# Tuning a nanobody against integrase

The target is an integrase, or possibly a single domain of one. The site of interest combines helices, a short stretch of strand and several loops, including the end of the chain.

Target sequence: MNGKKTISFEQFLTINSNLVSISDTWADLWALIFHTGLSAGRLLSIRYDDIDGDLILIRKQGHLKELRVKSTPPVEAMIARRRERYPEDVYLFQSHSNRVKYQRRPVTIIAFNAALRRAARSLPDVNVSSSSARNIPD

Starting nanobody: ELQLVESGGGLVQAGGSLTVSCAASGRTISIYSMGWSRQAPGKERELVAVIYFDDITEYADTVKGRFTISRDNAKNTLYLQMNSLKPEDTAMYYCAAIRYITQEFQYWGQGTQVTVSG

All structures and binding changes described here are computational predictions, not laboratory measurements. Residues are numbered sequentially along each chain, without an antibody numbering scheme. Each variant is compared with the working design, the best nanobody so far.

## 1. Tyr100Phe

Tyr100Phe, in the nanobody's CDR3, gives a large predicted gain and is kept. The model cannot place the starting nanobody reliably, but Phe100 settles against target residues Phe34, His35, Thr36, Gly37 and Arg134. Only a hydroxyl is removed, which suggests that this patch prefers a ring with a nonpolar tip.

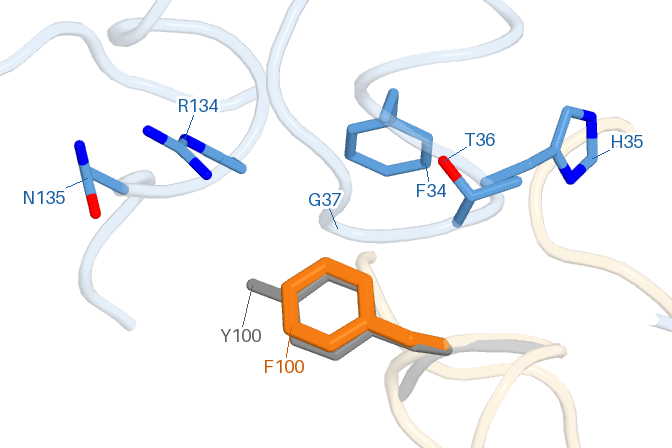
Tyr100Phe, with the old side chain in gray, the new in orange, and target residues including Phe34, His35 and Arg134 in blue. The close-ups each come from a single predicted structure, whose polar contacts are dashed; only those that persist from model to model count as bonds in the text.

## 2. Ile31Tyr

With Ile31Tyr in CDR1, computed binding goes down sharply, so Ile31 stays. The isoleucine lies against the target's Phe9, Phe34 and Asp138, whereas the variant has no dependable placement. Tyrosine may be too bulky to sit comfortably here.

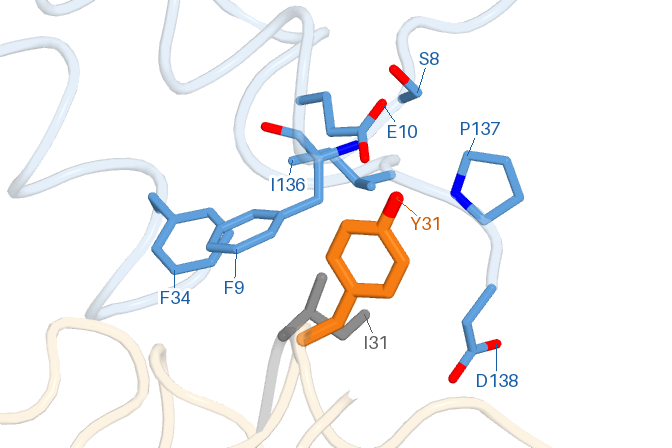
Ile31Tyr overlaid on the working design's pose, near target Phe9, Phe34 and Asp138.

## 3. Tyr32Ile and Phe100Tyr

Together, Tyr32Ile and Phe100Tyr are strongly disfavored by the calculation, and both are dropped. The first removes the CDR1 side chain at a position that hydrogen-bonds to target Asp138, and the second restores the CDR3 hydroxyl. The complex becomes uncertain, and the two effects cannot be separated.

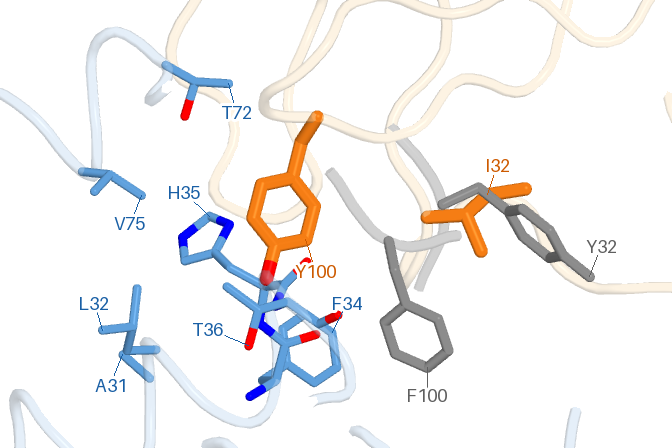
Tyr32Ile and Phe100Tyr overlaid on the working design's pose, with target Phe34, His35 and Thr36.

## 4. Ile101His

Ile101His, in CDR3, is predicted to be highly deleterious and is discarded. Ile101 makes a backbone-to-backbone hydrogen bond with target His35 and nestles among His35, Thr36, Val69 and Thr72. With histidine, no clear binding mode emerges. A flat, polar ring probably fits this space less well than a branched hydrocarbon.

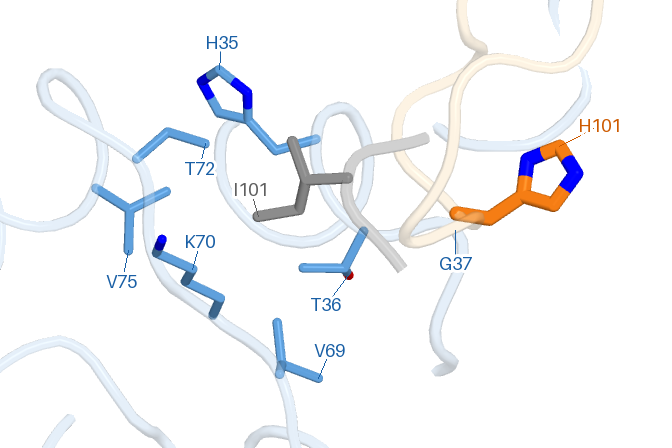
Ile101His overlaid on the working design's pose, near target His35, Val69 and Thr72.

## 5. Glu58Ser

Glu58Ser, in CDR2, makes computed binding go up and joins the working design. Glu58 rests on target Pro73, which the shorter serine only grazes. No new contact explains the gain, though removing a charge from beside a nonpolar proline may help.

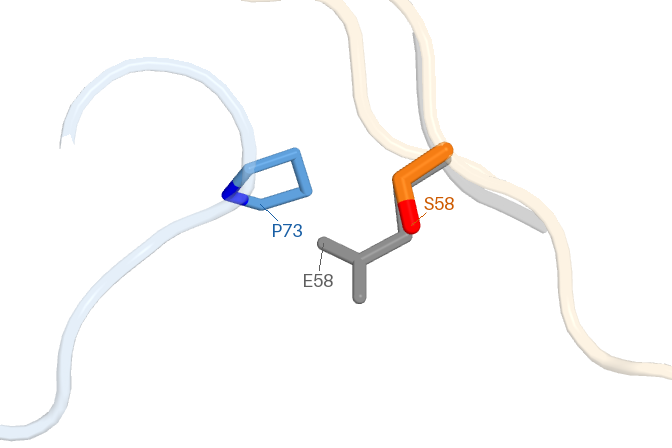
Glu58Ser beside target Pro73.

## 6. Phe100Glu

Phe100Glu brings a large predicted loss and is rejected. In the working design, Phe100 touches target Phe34, Thr36, Gly37 and Arg134. Glutamate could in principle pair with that arginine, yet the model finds no convincing complex. The ring's broad surface seems to matter more than a complementary charge.

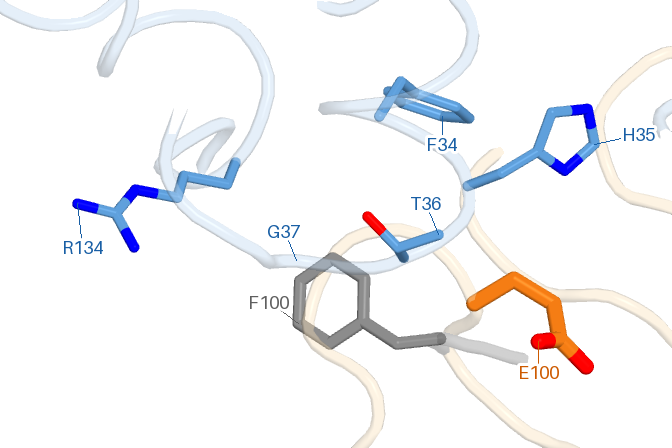
Phe100Glu overlaid on the working design's pose, near target Phe34, Gly37 and Arg134.

## 7. Ile101Asn

The Ile101Asn variant is much less likely to bind, by the model, and Ile101 remains. Isoleucine's fit against target His35, Thr36, Val69 and Thr72 gives way to an uncertain placement. Asparagine is similar in size but polar, so this result and the histidine result both point to a need for hydrophobic packing.

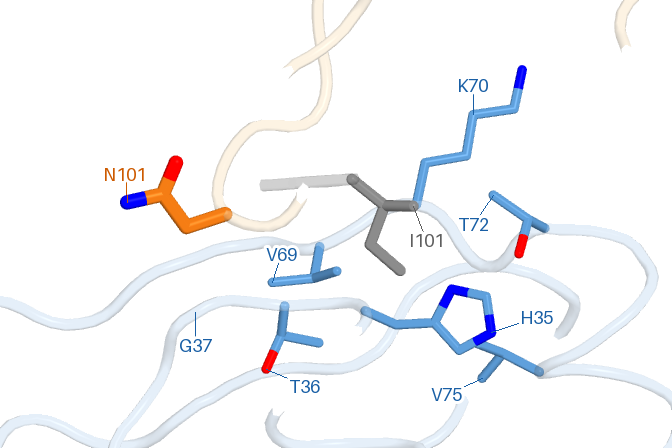
Ile101Asn overlaid on the working design's pose, near target His35, Thr36 and Val69.

## 8. Phe100Tyr

On its own, Phe100Tyr lowers computed binding and is not kept. In this background, which includes Ser58, the tyrosine does find a defined position. It touches target Thr36 and Gly37 and hydrogen-bonds to the backbone of Arg134, but loses phenylalanine's packing against Phe34 and Arg134. The new bond apparently does not repay that loss.

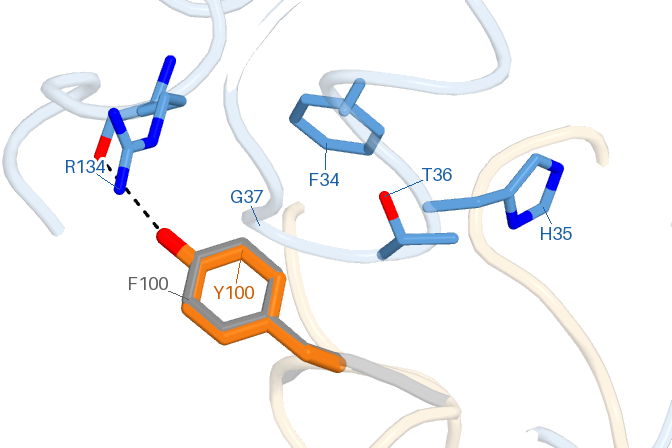
Phe100Tyr with target Phe34, Thr36, Gly37 and Arg134.

## 9. Phe100Leu

Phe100Leu is heavily disfavored by the calculation, so Phe100 stays. Leucine is also hydrophobic, but the nanobody no longer docks reliably. Spanning target Phe34, Thr36, Gry37 and Arg134 appears to take the size and flatness of an aromatic ring.

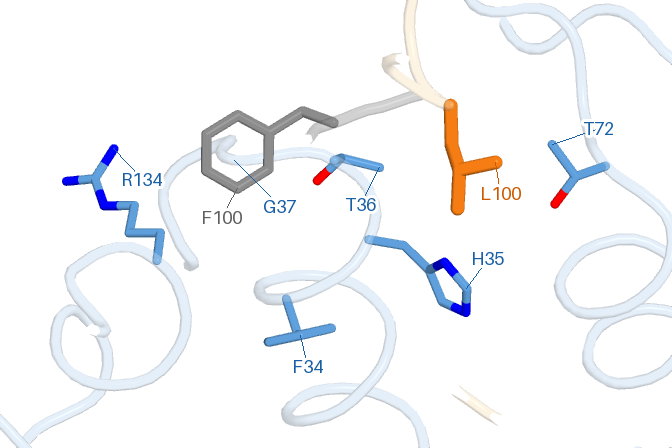
Phe100Leu overlaid on the working design's pose, near target Phe34, Thr36 and Arg134.

## 10. Tyr32Arg

For Tyr32Arg, the predicted loss is large, and the working design is unchanged. Tyr32 both leans on target Asp138 and hydrogen-bonds to it. Arginine might offer a salt bridge instead, but the model cannot settle on a complex. The flexible side chain may be a poor substitute for a rigid ring.

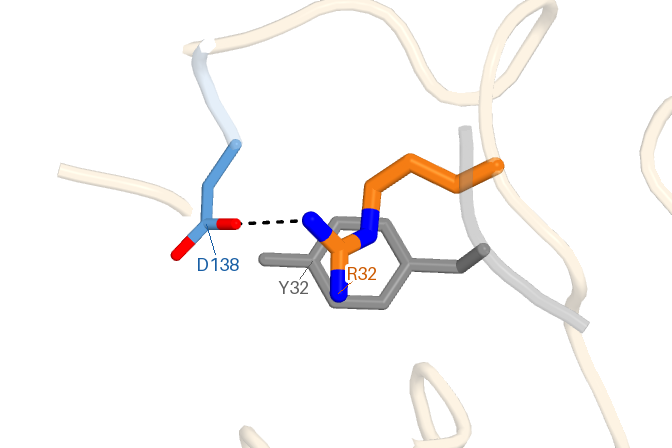
Tyr32Arg with target Asp138.

## 11. Ile98Gln

Ile98Gln, in CDR3, is predicted to be beneficial and is carried forward. Neither side chain touches the target consistently, so the contacts do not explain the result. An indirect effect on the loop's shape is one possibility.

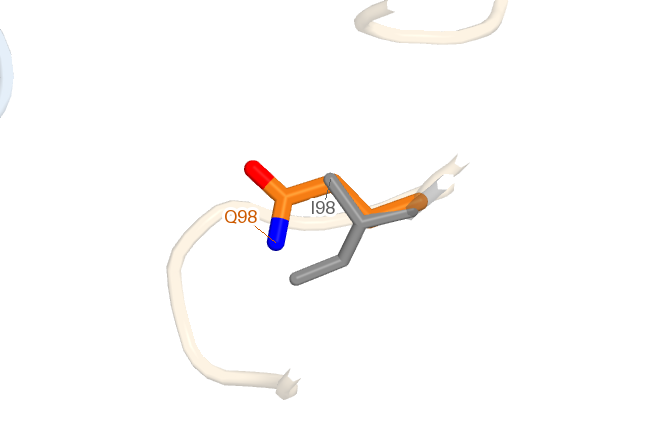
Ile98Gln, with no target residue near enough to be drawn.

## 12. Arg27Lys and Phe53Tyr

With Arg27Lys in CDR1 and Phe53Tyr in CDR2, computed binding goes up, and both mutations are adopted. Lys27 preserves arginine's packing and salt bridge with target Asp138. Tyr53 covers the same largely hydrophobic target patch as phenylalanine: Phe9, Phe12, Leu13, Phe34 and His35.

The nanobody's Thr28 also gains a backbone-to-backbone hydrogen bond with Asp138. That bond may contribute, but neither mutation can be credited alone.

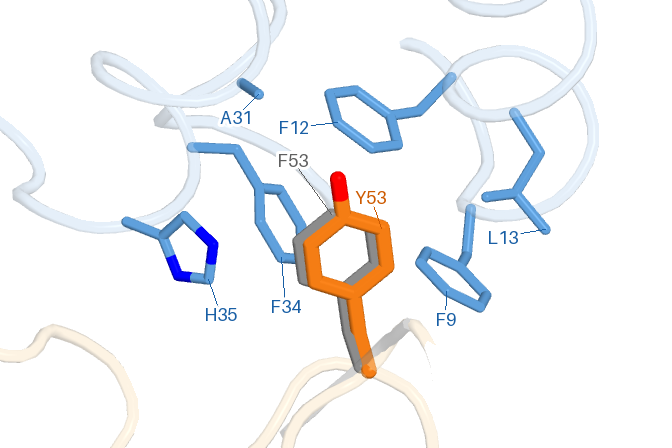
Phe53Tyr among target Phe9, Phe12, Leu13, Phe34 and His35.

## 13. Tyr32Trp and Tyr53Leu

Combining Tyr32Trp with Tyr53Leu produces a steep predicted loss, and neither is retained. Trp32 still hydrogen-bonds to target Asp138 but no longer packs against it. Leu53 keeps target Phe9, Phe34 and His35 while losing Phe12 and Leu13. A new contact between the nanobody's Ile31 and target Ile136 evidently does not compensate. Either mutation, or both, could be responsible.

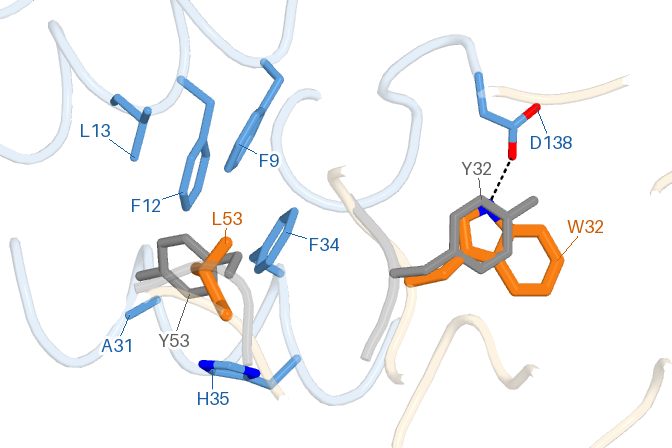
Tyr32Trp and Tyr53Leu with target Phe9, Phe12, Leu13 and Asp138.

## 14. Ile31Tyr

In the current working design, Ile31Tyr is again predicted to be strongly deleterious and is set aside. This time its contacts can be read: Tyr31 retains target Phe9, Phe34 and Asp138, reaches Ile136 and hydrogen-bonds to Asp138. Its CDR1 neighbors give ground, however, as Thr28 loses its backbone bond to Asp138 and Tyr32 its packing there. The larger ring seems to gain contacts by disturbing the rest of the loop.

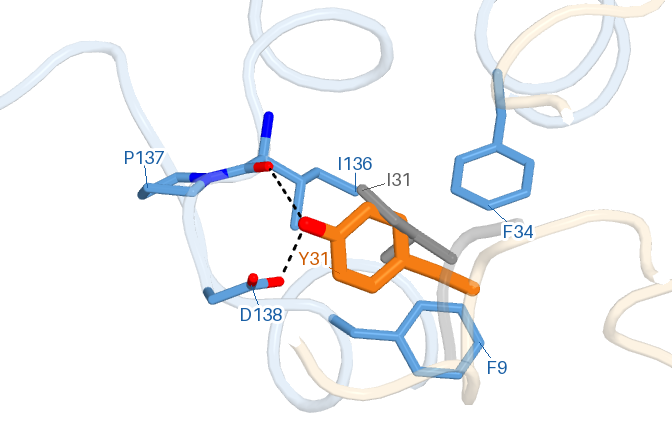
Ile31Tyr with target Phe9, Phe34, Ile136 and Asp138.

## 15. Thr102Tyr

Thr102Tyr, in CDR3, leaves the nanobody less likely to bind, by the model, so Thr102 stays. Both side chains contact target Thr36, Leu38 and Val69, but only threonine hydrogen-bonds to the Thr36 backbone. The nanobody's Phe100 also loses contact with target Phe34 and Arg134, suggesting that the added bulk shifts CDR3.

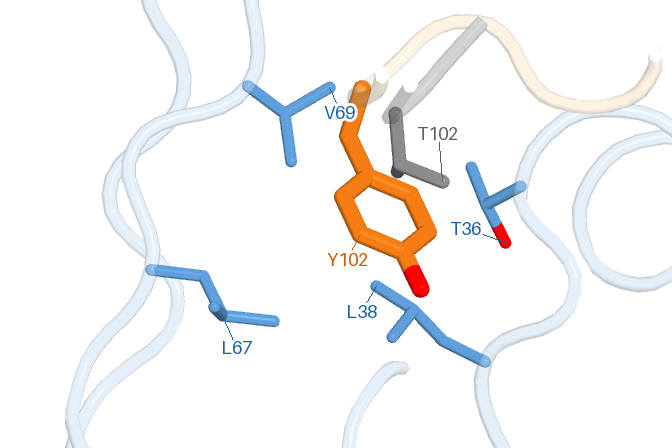
Thr102Tyr with target Thr36, Leu38 and Val69.

## What this target wants from a binder

The best design carries Arg27Lys, Phe53Tyr, Glu58Ser, Ile98Gln and Tyr100Phe. Its predicted binding is far better than that of the starting nanobody, and its interface is modelled with confidence.

Final nanobody: ELQLVESGGGLVQAGGSLTVSCAASGKTISIYSMGWSRQAPGKERELVAVIYYDDITSYADTVKGRFTISRDNAKNTLYLQMNSLKPEDTAMYYCAAQRFITQEFQYWGQGTQVTVSG

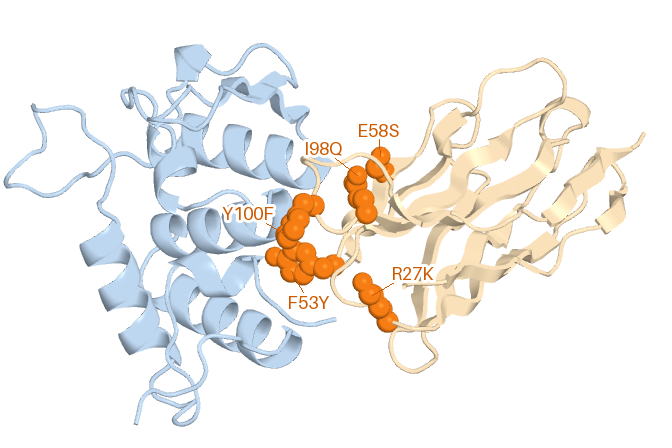
The final complex, with the target in pale blue, the nanobody in pale orange and the mutated side chains as orange spheres.

In CDR3, the predictions favor phenylalanine at 100, a branched hydrophobic residue at 101 and a small hydrogen-bonding residue at 102. Together these cover the target from Phe34 to Leu38, along with Val69, Thr72 and Arg134.

In CDR2, they favor an aromatic ring at 53, reaching target Phe12 and Leu13, although that position changes only in paired mutations. The nanobody's Tyr52, Ile56 and Ser58 line the target stretch from Thr72 to Pro74, with serine preferred to glutamate at 58. Away from direct contact, glutamine is preferred to isoleucine at CDR3 position 98.

In CDR1, the favored arrangement surrounds target Asp138 with a positive charge at 27, the backbone of 28, a compact hydrophobic residue at 31 and tyrosine at 32.

The calculations argue against polar residues at 101, a hydroxyl or a nonaromatic side chain at 100, arginine at 32, and bulky rings at 31 or 102, where they cost neighboring residues their contacts.